An aspartate sits among leucines, with a lysine close by, on a largely helical face of arsenate reductase. That mix of charge and hydrocarbon was the target surface for a 90-residue minibinder.

Target sequence: MTSEHPAVLFVCSKNGGKSQLAAGLMRDLAGDHVAVYSAGTKPAESLNGQAVESLAELGIDVTGEYPKPVTDEVLNTVDAVIVLGTEAKLDPPAGKRFEIWETDEPSERGIEGMERMRLVRDDIKDRVQKLYTELGQK

Starting binder: HHKKKGGGGSEEDRAYRLRILRAQMEHGARNFKVFLEVEIAQGNADPDEIINLFVRRFRRVASRYFLPEEVERYAAEFRLRIEIIAAEVQ

Folding the sequences together gives this model.
Amino acid sequence: MTSEHPAVLFVCSKNGGKSQLAAGLMRDLAGDHVAVYSAGTKPAESLNGQAVESLAELGIDVTGEYPKPVTDEVLNTVDAVIVLGTEAKLDPPAGKRFEIWETDEPSERGIEGMERMRLVRDDIKDRVQKLYTELGQK
Amino acid sequence: HHKKKGGGGSEEDRAYRLRILRAQMEHGARNFKVFLEVEIAQGNADPDEIINLFVRRFRRVASRYFLPEEVERYAAEFRLRIEIIAAEVQ
Repeated sequence: MTSEHPAVLFVCSKNGGKSQLAAGLMRDLAGDHVAVYSAGTKPAESLNGQAVESLAELGIDVTGEYPKPVTDEVLNTVDAVIVLGTEAKLDPPAGKRFEIWETDEPSERGIEGMERMRLVRDDIKDRVQKLYTELGQK
Repeated sequence: HHKKKGGGGSEEDRAYRLRILRAQMEHGARNFKVFLEVEIAQGNADPDEIINLFVRRFRRVASRYFLPEEVERYAAEFRLRIEIIAAEVQ
């Protein structure tokens, strides 16, 4: 990884849903121009099936991914850490860009299933595109 | 679920595949715009090369759902769409 390619870690609690959505969307957008990692503070045993399907609808295949814990190694590797939602608790690593994205939760207004997941995915997609633009300006 | 390539005969199966294709076109075009804008800002832009890259990616994704001749028609549509975007961004 060269200093010319930023590295980003996306974190949520389970690393089966929101952080996998963010990571898949960034890899699809940026290709090898951004090194993309994901992790969970309390990793699940498996990926969220609705999250996987919502990305597949966009031509993004994440079926080879798996939930995994946040490690000191990955925290030391990346330039930026993005926490998705407020449930995952992670101390900001020294010297790294650190952001919390309070992402949409459509279930609070009665939207469930794949419709919910598409809305969550699309909210995260917009934020990923903005982040990519910001990383490209530095 | 994913339908068999060229093997699904029902109107419902084709309608589903077309909805997926349209979602992929919209997503791909939005990503193209963002990617090109960043390349221009960095002074690295070769719009024709970037167009070719995104058309290749689209062909790969569309080929999971459509026969080669159909894929080429949809790829031509996608290319035209992102060529318009490239002209607007510049």

Every structure and binding outcome described here was computed, and none was measured.

The binder began with its first helix lying across the site. I20 and Q24 rested on target E57 and L58, while H27, R30 and N31 formed a polar middle section facing target D28 and Q129. Farther along, V34, F35 and V38 covered the patch around target L29, H33 and Y132. Each mutation was made in the best binder so far, which I call the reference, and judged against it.

The first trial was V34→W, and the predicted verdict was a large loss. The valine, on the first helix, had nestled against target L29 and Q129. Tryptophan kept those neighbors and reached target Y132, while binder H27 and N31 gained contact with target K125. However, the hydrogen bonds from binder N31 to target Q129 and from binder Q42 to the backbone of target G136 disappeared. The bulky indole probably disturbed the seating of the helix, and valine stayed.

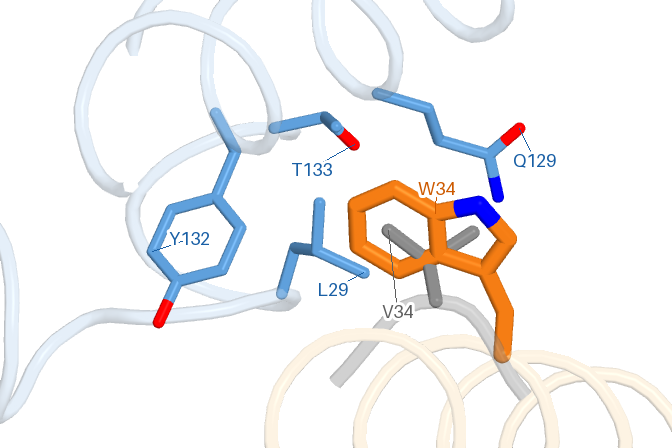
V34→W with target L29, Q129, Y132 and T133, showing the old side chain in gray, the new one in orange and target residues in blue. In every panel, a dashed line is a polar contact in that particular model; the text follows the consensus of the predictions, so the two can differ.

On the second helix, R57→K raised predicted binding. Arginine had only grazed target D28, L29 and G31, whereas lysine formed a salt bridge with D28 and a hydrogen bond to its backbone. Both side chains are positive, so the gain presumably came from geometry, with the shorter lysine placing its charge better. This variant became the reference.

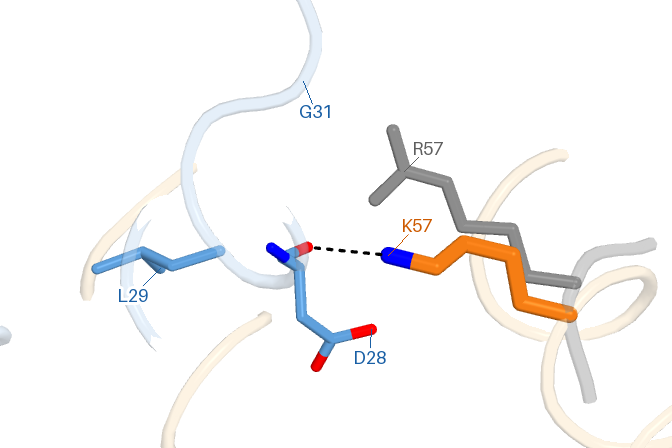
R57→K beside target D28, L29 and G31.

E39→A, back on the first helix, made the modelled binder neither tighter nor looser. Glutamate had hydrogen-bonded to target H33, and alanine made no lasting contact. That bond was apparently worth little, as is common where water can compete. The reference was unchanged.

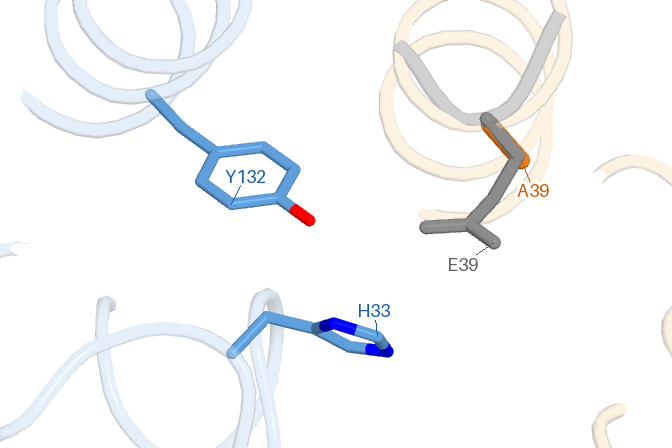
E39→A with target H33 and Y132.

F35→Y was neutral for predicted binding. This first-helix phenylalanine had lain against target L29, H33 and Y132. Tyrosine stayed against H33 and hydrogen-bonded to it, but gave up the other packing. The new bond may have roughly paid for the lost nonpolar contact, and F35 was retained.

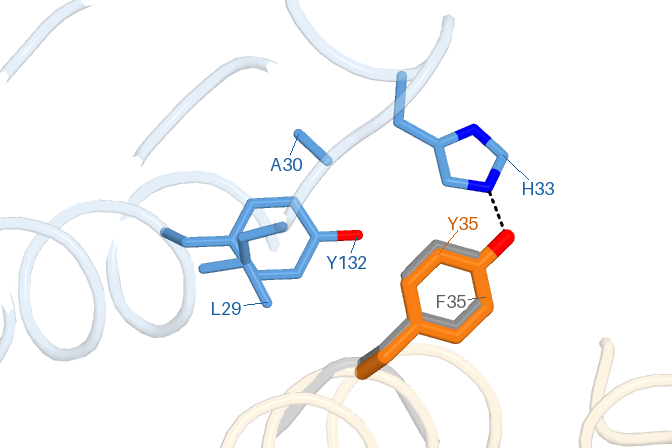
F35→Y among target L29, A30, H33 and Y132.

With F35→L, computed affinity fell far below that of the reference. Leucine held on to target Y132 but no longer reached L29 or H33, and binder K57 lost its bond to the backbone of target D28. Taken with the tyrosine result, this suggested that the position needed the reach and flat face of an aromatic ring. The mutation was dropped.

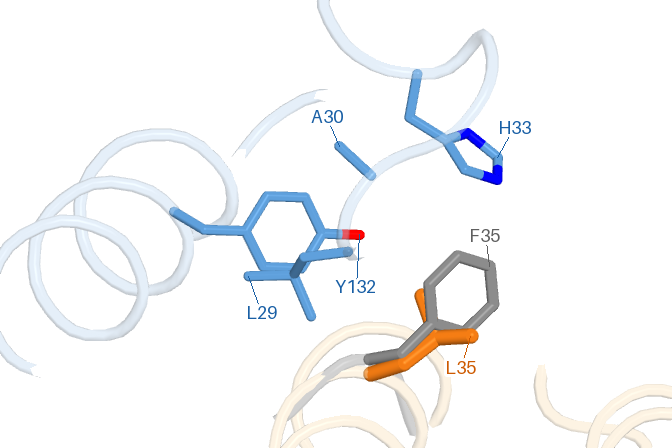
F35→L among target L29, A30, H33 and Y132.

Next came V38→G, for which the computed verdict was a large loss. A turn beyond F35, the valine had leaned on target Y132, and glycine left nothing in steady contact. Glycine also tends to destabilize helices, so both lost packing and a floppier backbone may have contributed. The reference kept V38.

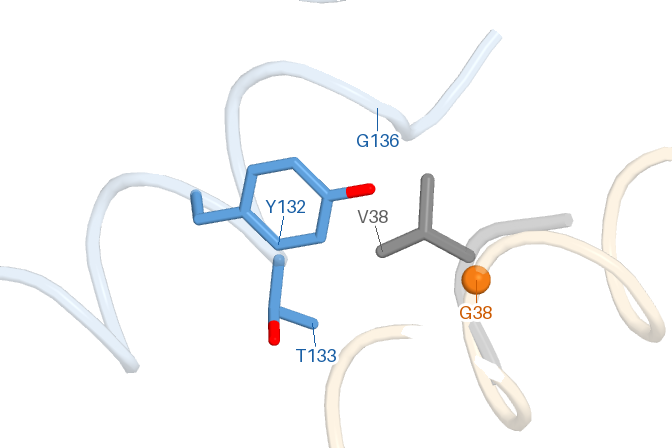
V38→G with target Y132, T133 and G136.

In the middle of the first helix, H27→Y sharply lowered predicted binding. Histidine had hydrogen-bonded to target D28 and K125 while fitting against L58 and K125. The tyrosine variant could not be placed reliably on the target, so I could not read its contacts. Plausibly the longer ring did not fit where the imidazole had, and the variant was set aside.

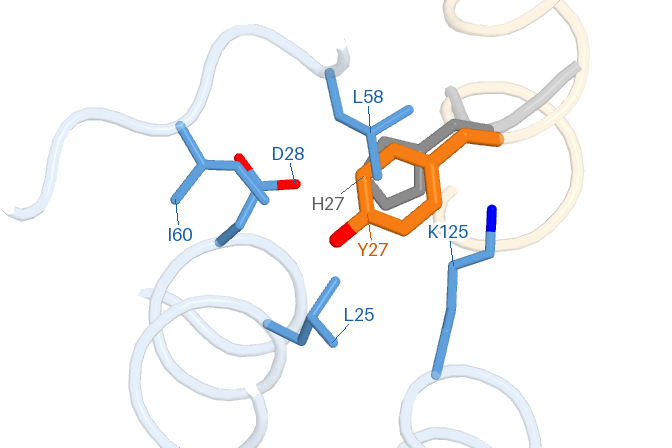
H27→Y, laid onto the earlier design's pose, with target L25, D28, L58, I60 and K125.

H27→E was expected to make a far looser binder than the reference. Again, no trustworthy arrangement of the complex emerged. Histidine can donate and accept hydrogen bonds at once, which suits a place between target D28 and K125, whereas glutamate would bring negative charge toward D28. Neither replacement offered a compact ring with that dual ability, a likely reason the predictions favored keeping H27.

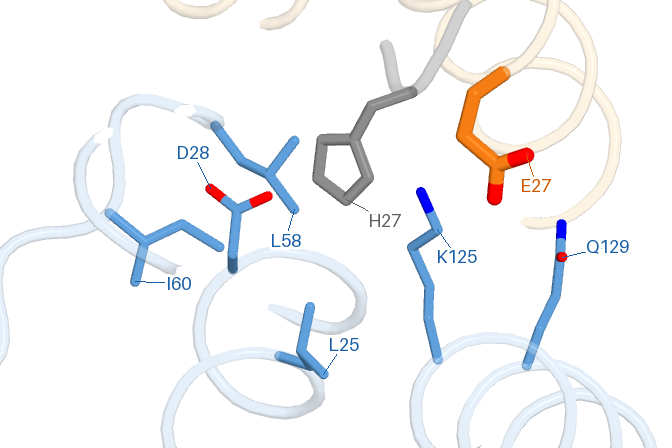
H27→E with target L25, D28, L58, I60, K125 and Q129.

R30→S, one turn along, was favorable for modelled binding. Arginine had bonded to target Q129, but held its positive charge close to target K125. Serine hydrogen-bonded to both. New bonds also appeared from binder Y16 to target E57 and from the backbone of binder H27 to target K125. Relieving the repulsion probably let the helix settle better, and S30 joined K57 in the reference.

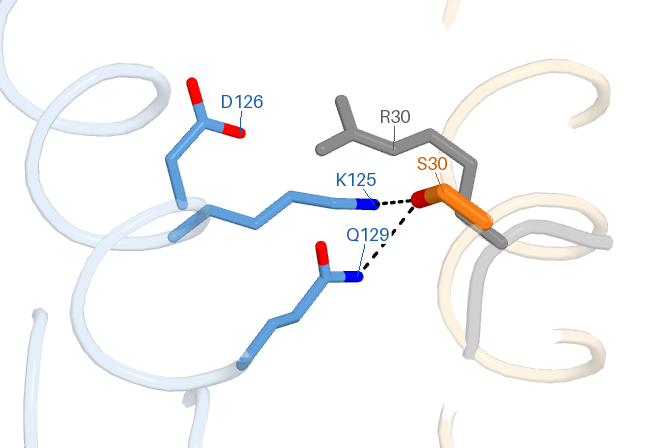
R30→S facing target K125, D126 and Q129.

The N31→L variant's computed affinity declined steeply. The asparagine, next along the helix, had hydrogen-bonded to target D28 and Q129 and rested on L29. Leucine pressed against D28 and L29 without those bonds, and the recently gained bonds from binder Y16 and the H27 backbone vanished too. A bulky nonpolar group against the aspartate's charge was probably costly. N31 stayed.

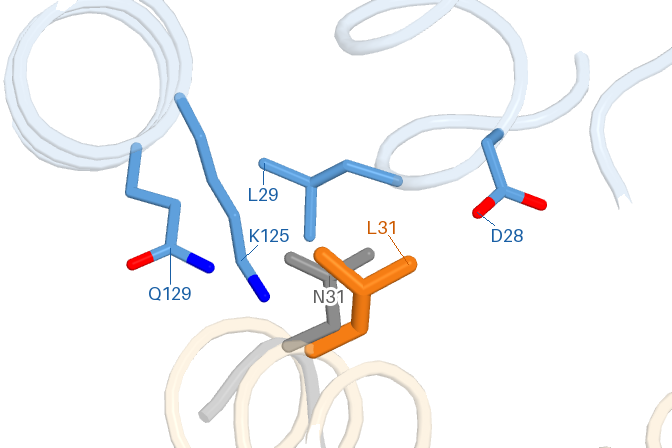
N31→L with target D28, L29, K125 and Q129.

The next trial was E39→T, and the predicted verdict was neutral. In this reference the glutamate only brushed target H33, and threonine found no stable partner. The bonds from the binder's H27 backbone to target K125 and from binder Q42 to target G136 also dropped out, at no evident cost. The mutation was not carried forward.

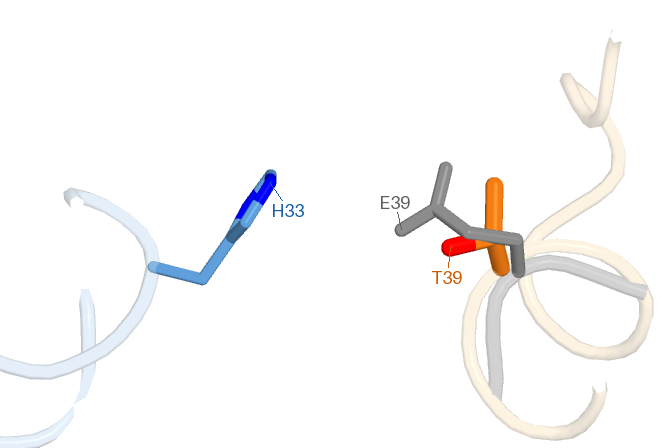
E39→T near target H33.

At the same position, E39→N kept predicted binding steady. Asparagine skimmed target H33, as glutamate had, and also Y132. Elsewhere binder V38 gained packing against target T133, while binder Y16 lost its bond to target E57. With alanine, threonine and asparagine all tolerated, the position looked peripheral, and E39 remained.

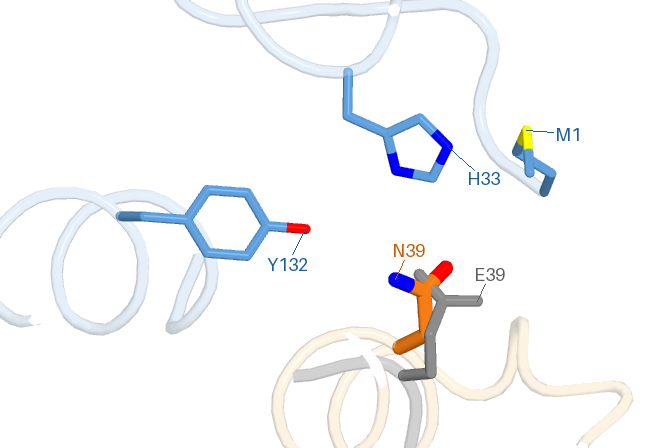
E39→N with target M1, H33 and Y132.

Q42→E, toward the end of the first helix, left the modelled binder about as tight as the reference. The glutamine amide had hydrogen-bonded to the backbone of target G136. Glutamate, whose carboxylate cannot donate a hydrogen bond, made only glancing contact there. The bond seemed dispensable, but the change brought no advantage and was not kept.

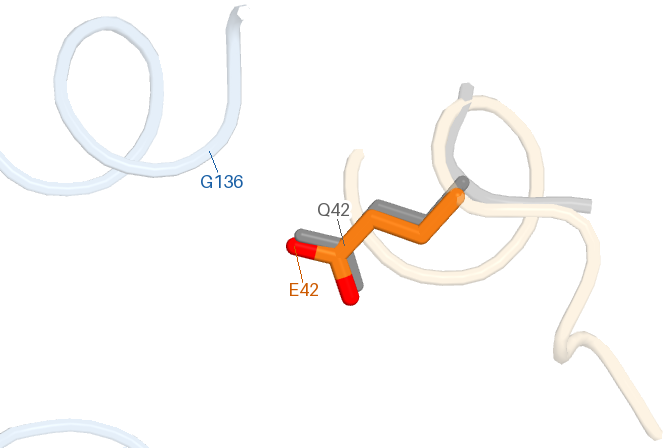
Q42→E near target G136.

V61→A, on the second helix, was favorable for predicted binding. Valine had sat against target G59, in a loop, whereas alanine lightly brushed L58 and G59. The contacts alone did not explain the gain. Alanine's stronger helical preference or an easing of slight crowding could have been responsible. This variant became the reference.

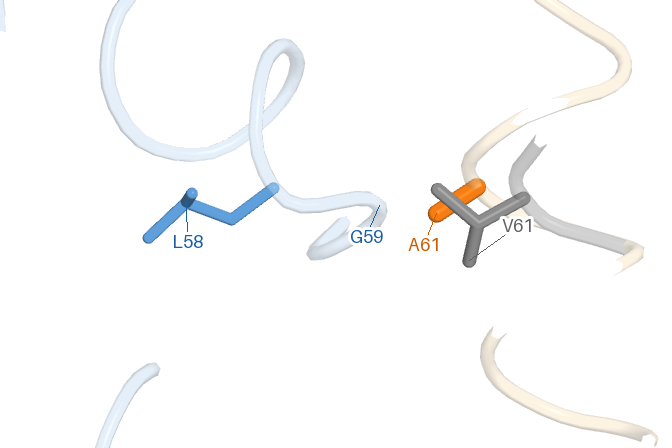
V61→A opposite target L58 and G59.

With N31→T, computed affinity was on par with the new reference. Asparagine had been bonding to target D28, K125 and Q129 and resting on L29, while threonine made only faint contact with D28, L29 and Q129. Binder S30 also lost its bond to target K125, and binder F35 its packing against target Y132. The contacts did not account for such tolerance. It did suggest that leucine's earlier penalty came more from its size and nonpolar character than from the missing bonds. N31 was kept.

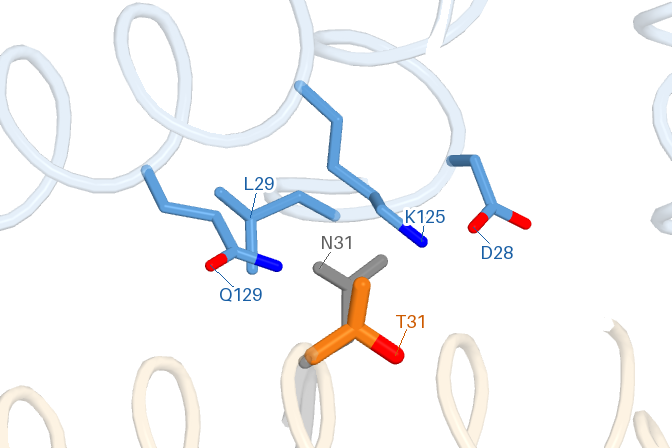
N31→T with target D28, L29, K125 and Q129.

For Y65→W, on the second helix, the modelled verdict was neutral. Tyrosine had lain against target E57, and tryptophan merely grazed A56 and E57. Binder Q24 gained packing against target L58, which may have compensated. The reference kept Y65.

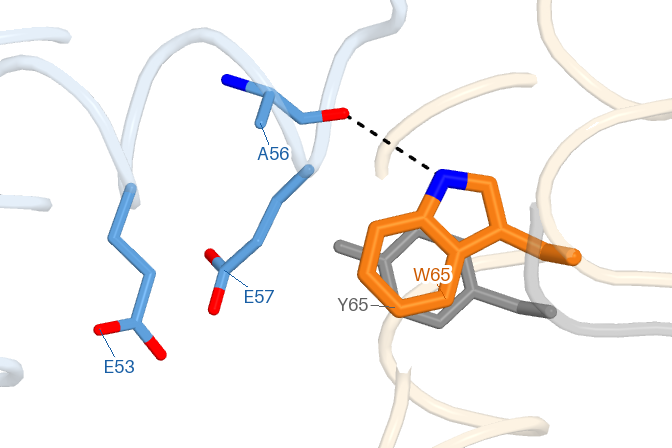
Y65→W beside target E53, A56 and E57.

The best design overall carried R57→K, R30→S and V61→A. It was predicted to bind far better than the starting binder, and its interface was modelled with confidence.

Final binder: HHKKKGGGGSEEDRAYRLRILRAQMEHGASNFKVFLEVEIAQGNADPDEIINLFVRKFRRAASRYFLPEEVERYAAEFRLRIEIIAAEVQ

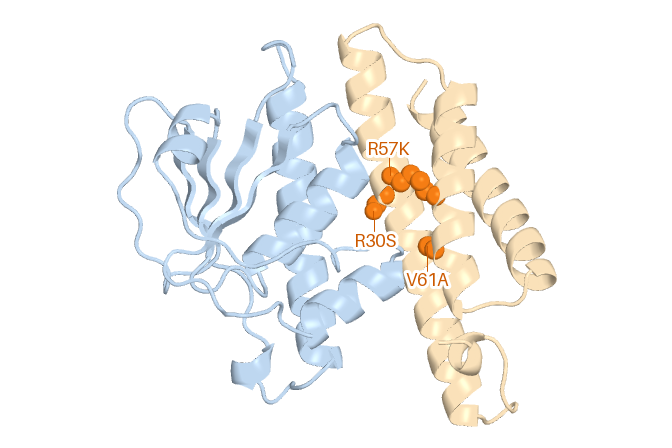
The whole final complex, with the target in pale blue, the binder in pale orange and the side chains that differ from the start as orange spheres.

For this target, the predictions favored a first helix with a polar center and a closely fitted nonpolar flank. The center called for histidine at binder position 27, bridging target D28 and K125, a small uncharged polar residue such as serine at 30, and a compact polar one, asparagine or threonine, at 31. The flank called for valine at 34, an aromatic ring at 35 and valine at 38, covering target L29, H33 and Y132. On the second helix, the predictions preferred lysine at 57, paired with target D28, and a small alanine at 61. Binder positions 39, 42 and 65 tolerated the changes tried. The things to avoid were positive charge beside target K125, tyrosine or glutamate at binder position 27, a bulky nonpolar group at 31, an oversized side chain at 34, and loss of the ring at 35 or the side chain at 38.